# Nanobody variants against an Actinomycetes DUF1330 protein

The target was a DUF1330 domain-containing protein from Actinomycetes.

Target sequence: MSAYVISEVRIRDESLAGQYMKLAAASIEKHGGRYVVRGAEPVVAEGDWDDDRRVVVVEFPDMKHLEDWYASSDYVEALKLRKDAVDRRLLFVHGVAPSNSER

Starting nanobody, numbered sequentially rather than by an antibody scheme: QVQLVESGGGLVQPGGSLRLSCAASGFDFEFFNMYWVRQPPGKGLEWVSGIEAFNDRTIYADSVEGRFTIIRDNDKKMVYLQMTSLKTEDTAVYYCAKGFFFGRPGEIDYEGQGTQVTVSS

In silico complex, binder last:
């Protein structure tokens, strides 16, 4: 059952964010993750939203793969840059069972 | 160190086609919205087309929609503008442009040197 990383991201430092994003993307690919949404500006239908935040969604095969990725040395290397690179809210959620029509 | 190098311009008859190319270097290309803008003779810059980072959503000026197609290739770090059904009013210097990192649509950070397109009989 797929699991998802959801990040609401604001850039603090463009250069560091670029470096972070490269390392993060490589670690995600290595650990079986796939970007579903990658920095899109959301369309705000209802509620308040920060103008400068973007949405990132990454799919992993399951929560175990996601957790292994988050704890991995590959991603920990990216995390050394993250604090100064971006502000974010980070959520890990379970997906629903896939259906054949979603292929 | 940002470089955008346009090519593919030239002289073409009305109704003709051209494909412009833009080679990008000096920045992490896949993270940036990319644009084409143009400057007709004796006029200011006009926005022509854009393609978003990541989701590849394309947007066109009304005057070119249906005739021009913007294409990006992240592997080659290239942006193209496929132009068809060209008109004399399309005569301009065409510039490739990049947005800001996670910038808003339409915001331009840097423009290339440009390539001349002349549509004339």
């Amino acid at each position: 059952m797929s699991a998802y990383v959801i990040s609401e991201v604001r850039i603090r430092d463009e250069s560091l964010a670029g470096q972070y994003m490269k390392l993060a993307a490589a670690s995600i690919e290595k650990h079986g993750g796939r970007y579903v949404v990658r920095g899109a500006e959301p369309v705000v239908a209802e509620g308040d939203w920060d103008d400068d935040r973007r949405v990132v969604v990454v799919e992993f095969p399951d929560m175990k793969h996601l957790e292994d990725w988050y704890a991995s040395s590959d991603y920990v290397e990216a995390l050394k840059l993250r604090k100064d690179a971006v502000d974010r809210r980070l959520l890990f959620v379970h997906g629903v069972a896939p259906s054949n029509s979603e292929r | 160190q940002v470089q955008l190098v346009e090519s593919g311009g030239g002289l073409v008859q009305p109704g003709g086609s051209l494909r412009l190319s833009c080679a990008a270097s000096g920045f992490d290309f896949e993270f940036f919205n990319m644009y084409w803008v143009r400057q007709p003779p004796g006029k200011g810059l006009e926005w022509v087309s854009g393609i978003e980072a990541f989701n590849d959503r394309t947007i066109y000026a009304d005057s070119v929609e249906g005739r021009f197609t913007i294409i990006r290739d992240n592997d080659k770090k290239m942006v193209y503008l496929q132009m068809t059904s060209l008109k004399t009013e399309d005569t301009a210097v065409y510039y490739c442009a990049k947005g800001f990192f996670f910038g808003r649509p339409g915001e331009i950070d840097y423009e290339g040197q440009g390539t001349q397109v002349t549509v004339s009989s």

All structures and binding effects described here were computed, and none was measured.

1. G103→S added a side chain to a binder glycine that made a backbone hydrogen bond to target R54. The mutation left the predicted hold on the target looser than that of the starting design, which served as the reference. The mutant could not be placed reliably on the target, so its contacts were unknown. The loop may need glycine's small size or backbone freedom to approach R54.

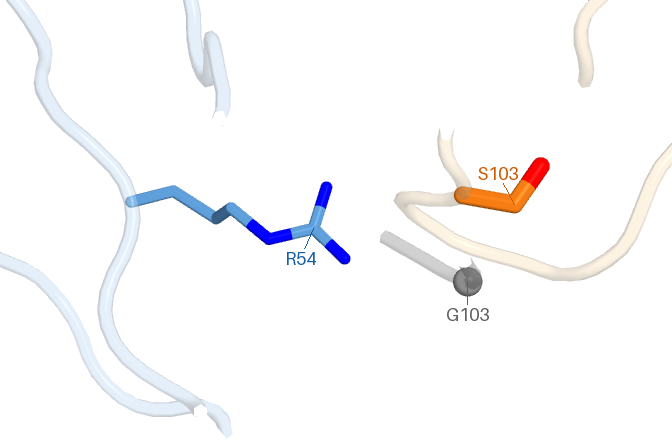
G103→S beside target R54, with the old residue in gray, the new one in orange and the target in blue. These views use one predicted model apiece and draw its polar contacts as dashes; only those that persist from model to model count as bonds in the text.

2. F31→I and G103→R changed the same glycine together with a binder ring that lay against G18, M21 and K22 on a target helix. The complex with this mutant was predicted to be less tight than the reference. No trustworthy pose emerged. Losing either the ring or the glycine could have been responsible, although the serine mutant had already suggested that position 103 was sensitive.

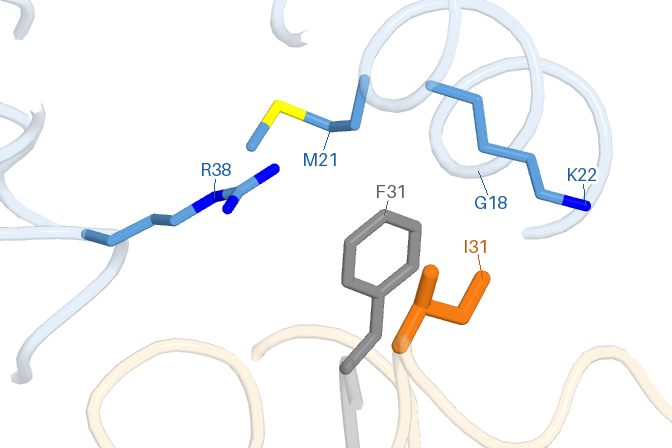
F31→I with target G18, M21, K22 and R38.

3. F101→V put a small branched side chain in place of a ring that touched target I11, on a strand, and E14, A17 and G18, on the helix. The computed effect on binding was unfavorable. The binding geometry remained uncertain, but valine may have been too short to span the space between strand and helix.

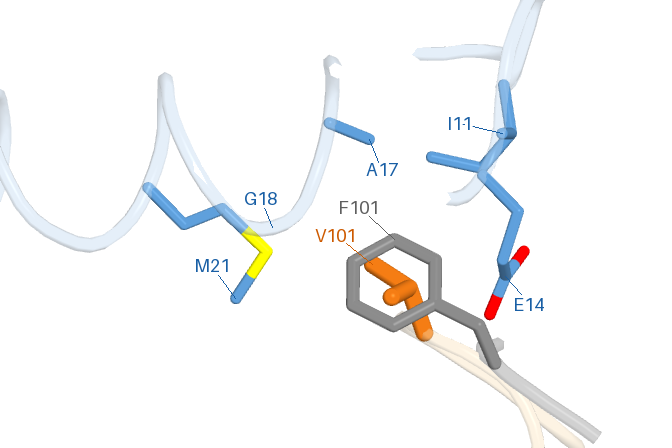
F101→V among target I11, E14, A17, G18 and M21.

4. F101→I replaced the same ring, again beside target I11, E14, A17 and G18, with a side chain one carbon larger than valine. This form was predicted to grip the target more tightly and became the reference. I101 packed against target I11, E14 and M21 and made a backbone hydrogen bond to E14. Binder F100 also reached E14, while binder D109 came near it, a potentially repulsive pairing. Isoleucine probably offered a reach that valine lacked while fitting more easily than phenylalanine.

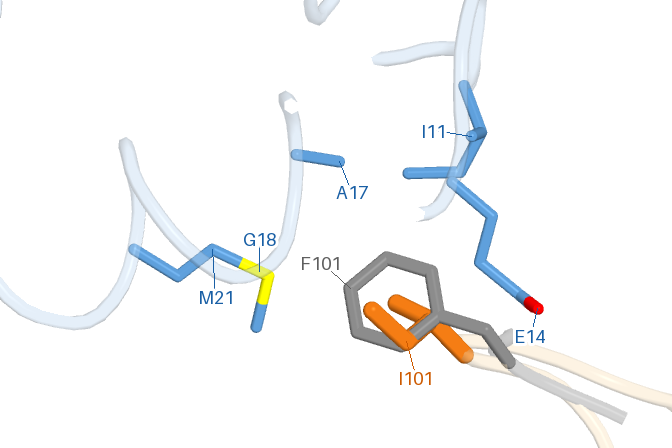
F101→I among target I11, E14, A17, G18 and M21.

5. F32→R introduced a positive charge where the binder's phenylalanine had only grazed target E14. Against the reference, modelled binding was stronger, and the mutation was carried forward with I101. R32 formed a salt bridge with E14, and binder D28 gained contact with target G18. The likely benefit was that a marginal contact became a charge pair, which may also have offset the nearby negative charge of binder D109.

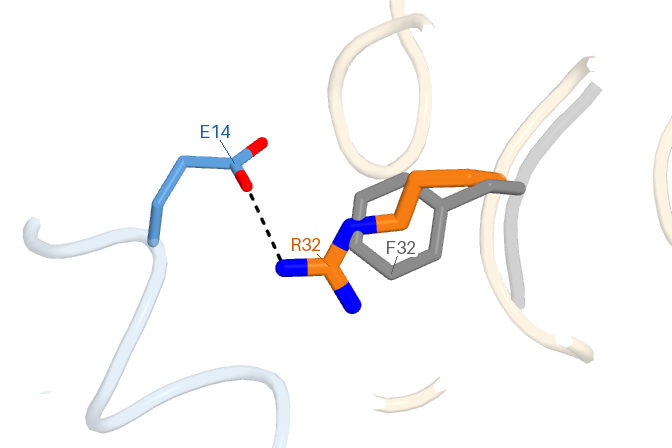
F32→R beside target E14.

6. N55→S shortened a polar binder residue that had no lasting contact with the target. It left the predicted hold as it was, and the reference was kept. Serine found no steady partner either, which probably explained the indifference. Binder D28 lost its contact with target G18 at no evident cost.

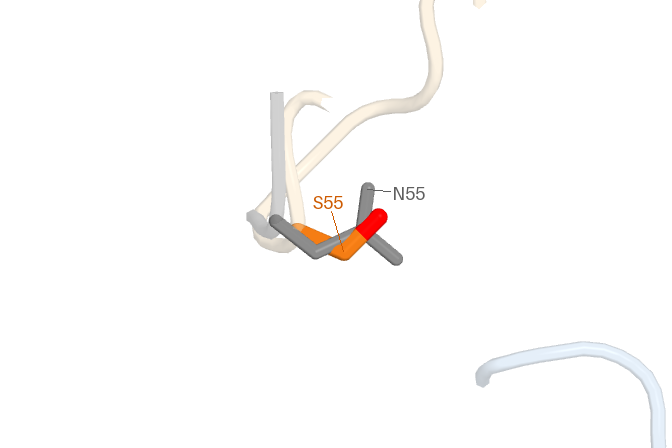
N55→S, with no target residue near enough to be drawn.

7. F100→H exchanged a ring resting on target E14 for a smaller, polar one. The modelled complex was about as tight as the reference, so F100 stayed. H100 hydrogen-bonded to E14, binder R104 gained packing against target E41, and binder I101 lost its packing against E14. These gains and losses may have roughly cancelled.

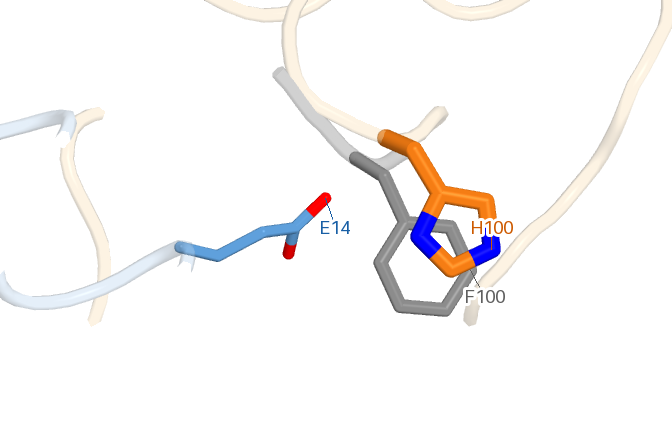
F100→H beside target E14.

8. D28→H removed a binder carboxylate that touched target G18 and formed a salt bridge with target K22. The predicted effect was strongly unfavorable. H28 still lay against G18, but the salt bridge was gone. A mostly neutral histidine is a poor partner for lysine, so the charge pair appeared to be the main contribution of this position.

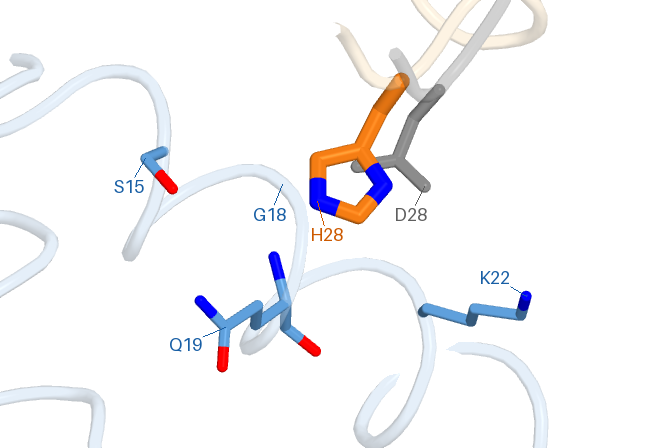
D28→H with target S15, G18, Q19 and K22.

9. I101→F and F102→W enlarged two neighboring binder residues. In the reference, I101 touched target I11, E14, A17 and M21, while F102 sat among target V9, I11, M21, G39 and R54, with a backbone hydrogen bond to R54. This form was predicted to grip far less tightly. Both rings kept the old contacts, F101 adding target G18 and W102 adding target V56, although binder F100 came off E14. Crowding was a plausible cause. Phenylalanine had already fared worse than isoleucine at 101, so tryptophan's share of the loss was unclear.

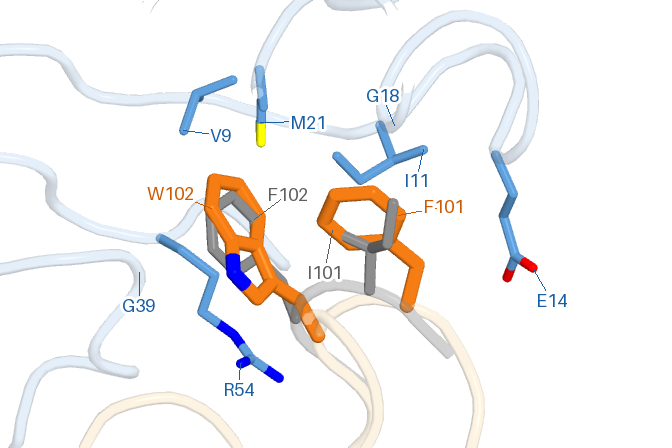
I101→F and F102→W among target V9, I11, E14, G18, M21, G39 and R54.

10. F100→Y added a hydroxyl to the binder ring lying on target E14. Compared with the reference, computed binding was about equivalent, and the mutation was not retained. Y100 rested on E14 as phenylalanine had, and the hydroxyl apparently found nothing useful to do.

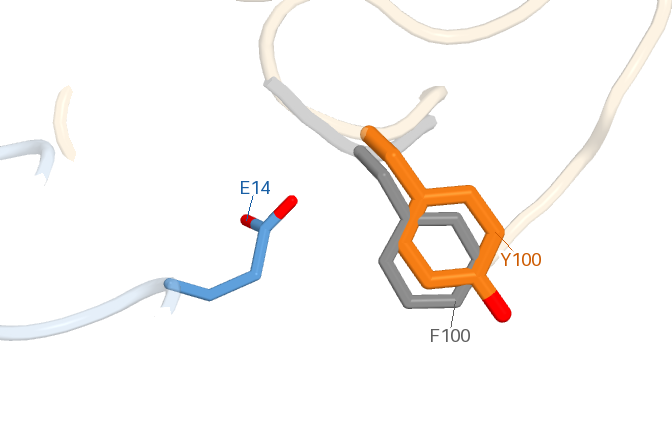
F100→Y beside target E14.

11. F54→T placed a small polar residue where a binder ring had leaned on R38, in a target strand. It left the predicted hold looser than the reference. T54 touched target R38, G39 and A40, and binder R104 gained a salt bridge with target D51, so the contacts alone did not explain the loss. A broad aromatic face may cover the arginine better than threonine can.

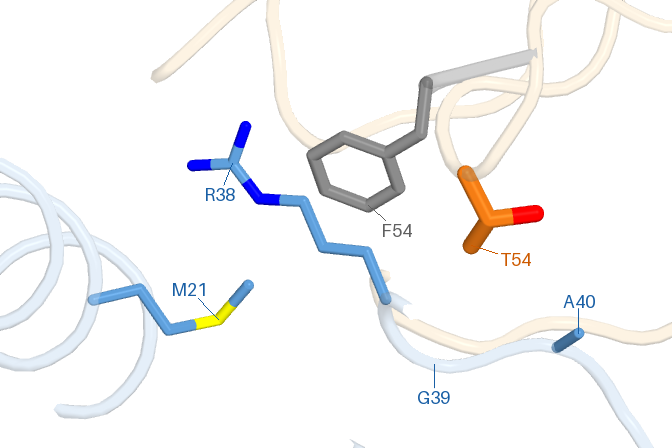
F54→T with target M21, R38, G39 and A40.

12. F100→L swapped the ring against target E14 for an aliphatic side chain. The complex was predicted to be about as tight as the reference, which stayed unchanged. L100 kept the contact with E14, and binder D28 gained packing against target K22. Since histidine, tyrosine and leucine all served about as well as phenylalanine, this position seemed to have little need for a particular chemistry.

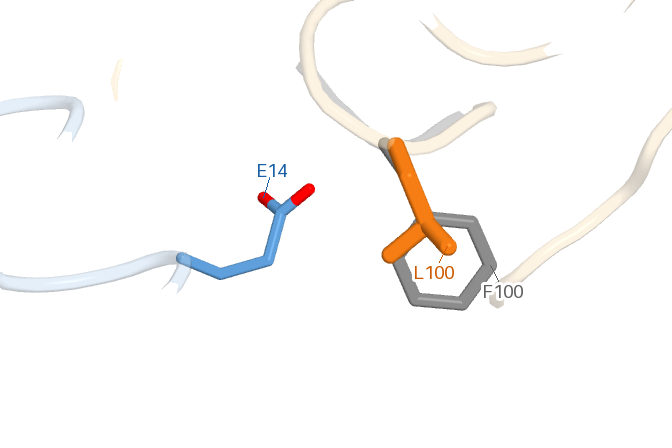
F100→L beside target E14.

13. F54→D replaced the ring on target R38 with a negative charge. The modelled effect on binding was unfavorable. D54 touched R38 but formed no salt bridge, while binder D28 gained a hydrogen bond to the backbone of target Q19. As with threonine, losing the large nonpolar surface was the likely cost, and an opposite charge next to the arginine did not make up for it.

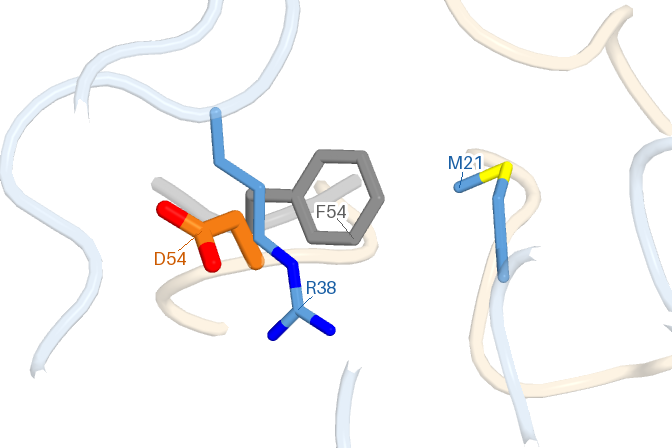
F54→D with target M21 and R38.

14. E30→S removed a binder acid that only brushed target K22. This form was predicted to grip less tightly than the reference. S30 made no persistent contact, and so faint an original contact hardly accounted for the result. The glutamate may have helped through longer-range attraction to K22, alongside binder D28.

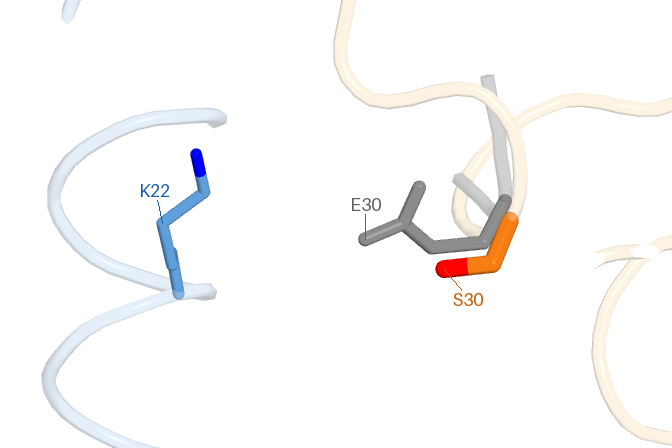
E30→S beside target K22.

15. I101→R and F102→Q put charged and polar side chains in place of the hydrophobic pair that covered target V9, I11, A17, M21 and their neighbors. Against the reference, predicted binding was far weaker. The mutant had no dependable placement on the target. Burying polar groups against this largely nonpolar patch was probably costly, although the two mutations could not be judged separately.

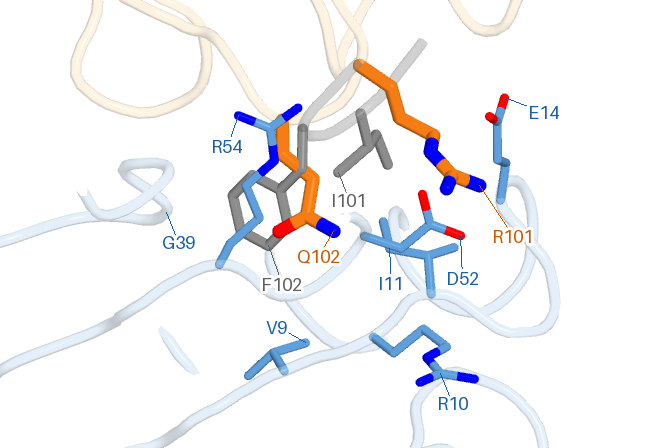
I101→R and F102→Q with target V9, R10, I11, E14, G39, D52 and R54.

16. N55→S and P105→F changed a binder asparagine with no stable partner and a proline that only skimmed E41, in a target loop. Together they left the predicted hold tighter, and both entered the reference. F105 made a backbone hydrogen bond to E41, and S55 lightly touched target A40. Binder E52 now packed against A40 and hydrogen-bonded to the E41 backbone, binder F54 reached target M21, and binder D28 left target G18. Replacing proline frees a backbone NH and relaxes the chain, which may have let the loops settle together. N55→S alone had been neutral, pointing toward P105→F, but a joint effect could not be excluded.

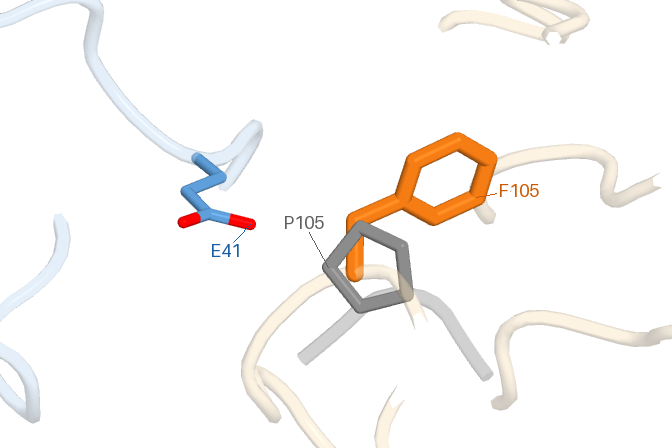
P105→F beside target E41.

The best design of the series carried F32→R, N55→S, F101→I and P105→F. It was predicted to bind far more strongly than the starting nanobody, and its interface was modelled with confidence.

Final sequence: QVQLVESGGGLVQPGGSLRLSCAASGFDFEFRNMYWVRQPPGKGLEWVSGIEAFSDRTIYADSVEGRFTIIRDNDKKMVYLQMTSLKTEDTAVYYCAKGFIFGRFGEIDYEGQGTQVTVSS

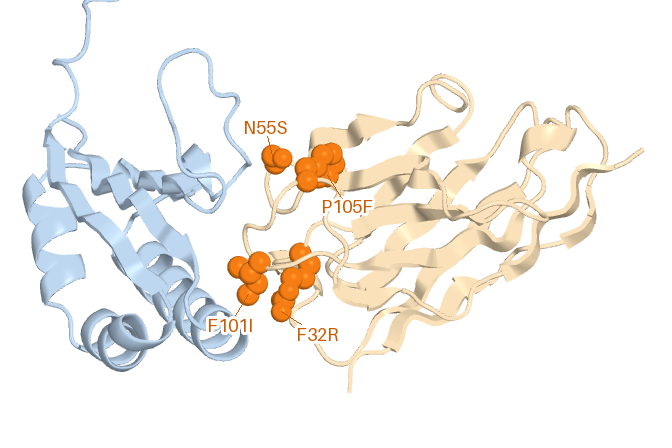
The final complex, with the target in pale blue, the binder in pale orange and the side chains that differ from the start as orange spheres.

The predictions favored a hydrophobic center of the right size, with binder I101 and F102 over target V9, I11, A17, M21 and V56, backbone hydrogen bonds to target E14 and R54, and glycine at binder position 103. Around it they favored complementary charges: binder D28, probably helped by E30, for target K22, and binder R32 for target E14. The best design also kept binder F31 on the target helix and F54 on target R38. With S55 and F105 present, it engaged the target's A40–E41 loop through binder E52 and a backbone hydrogen bond from position 105.

Binder position 100 tolerated every replacement tried. The predictions disfavored losing the acid at 28 or 30, a small polar residue at 54, valine or phenylalanine at 101, a side chain at 103, and making the 101–102 pair either bulkier or polar.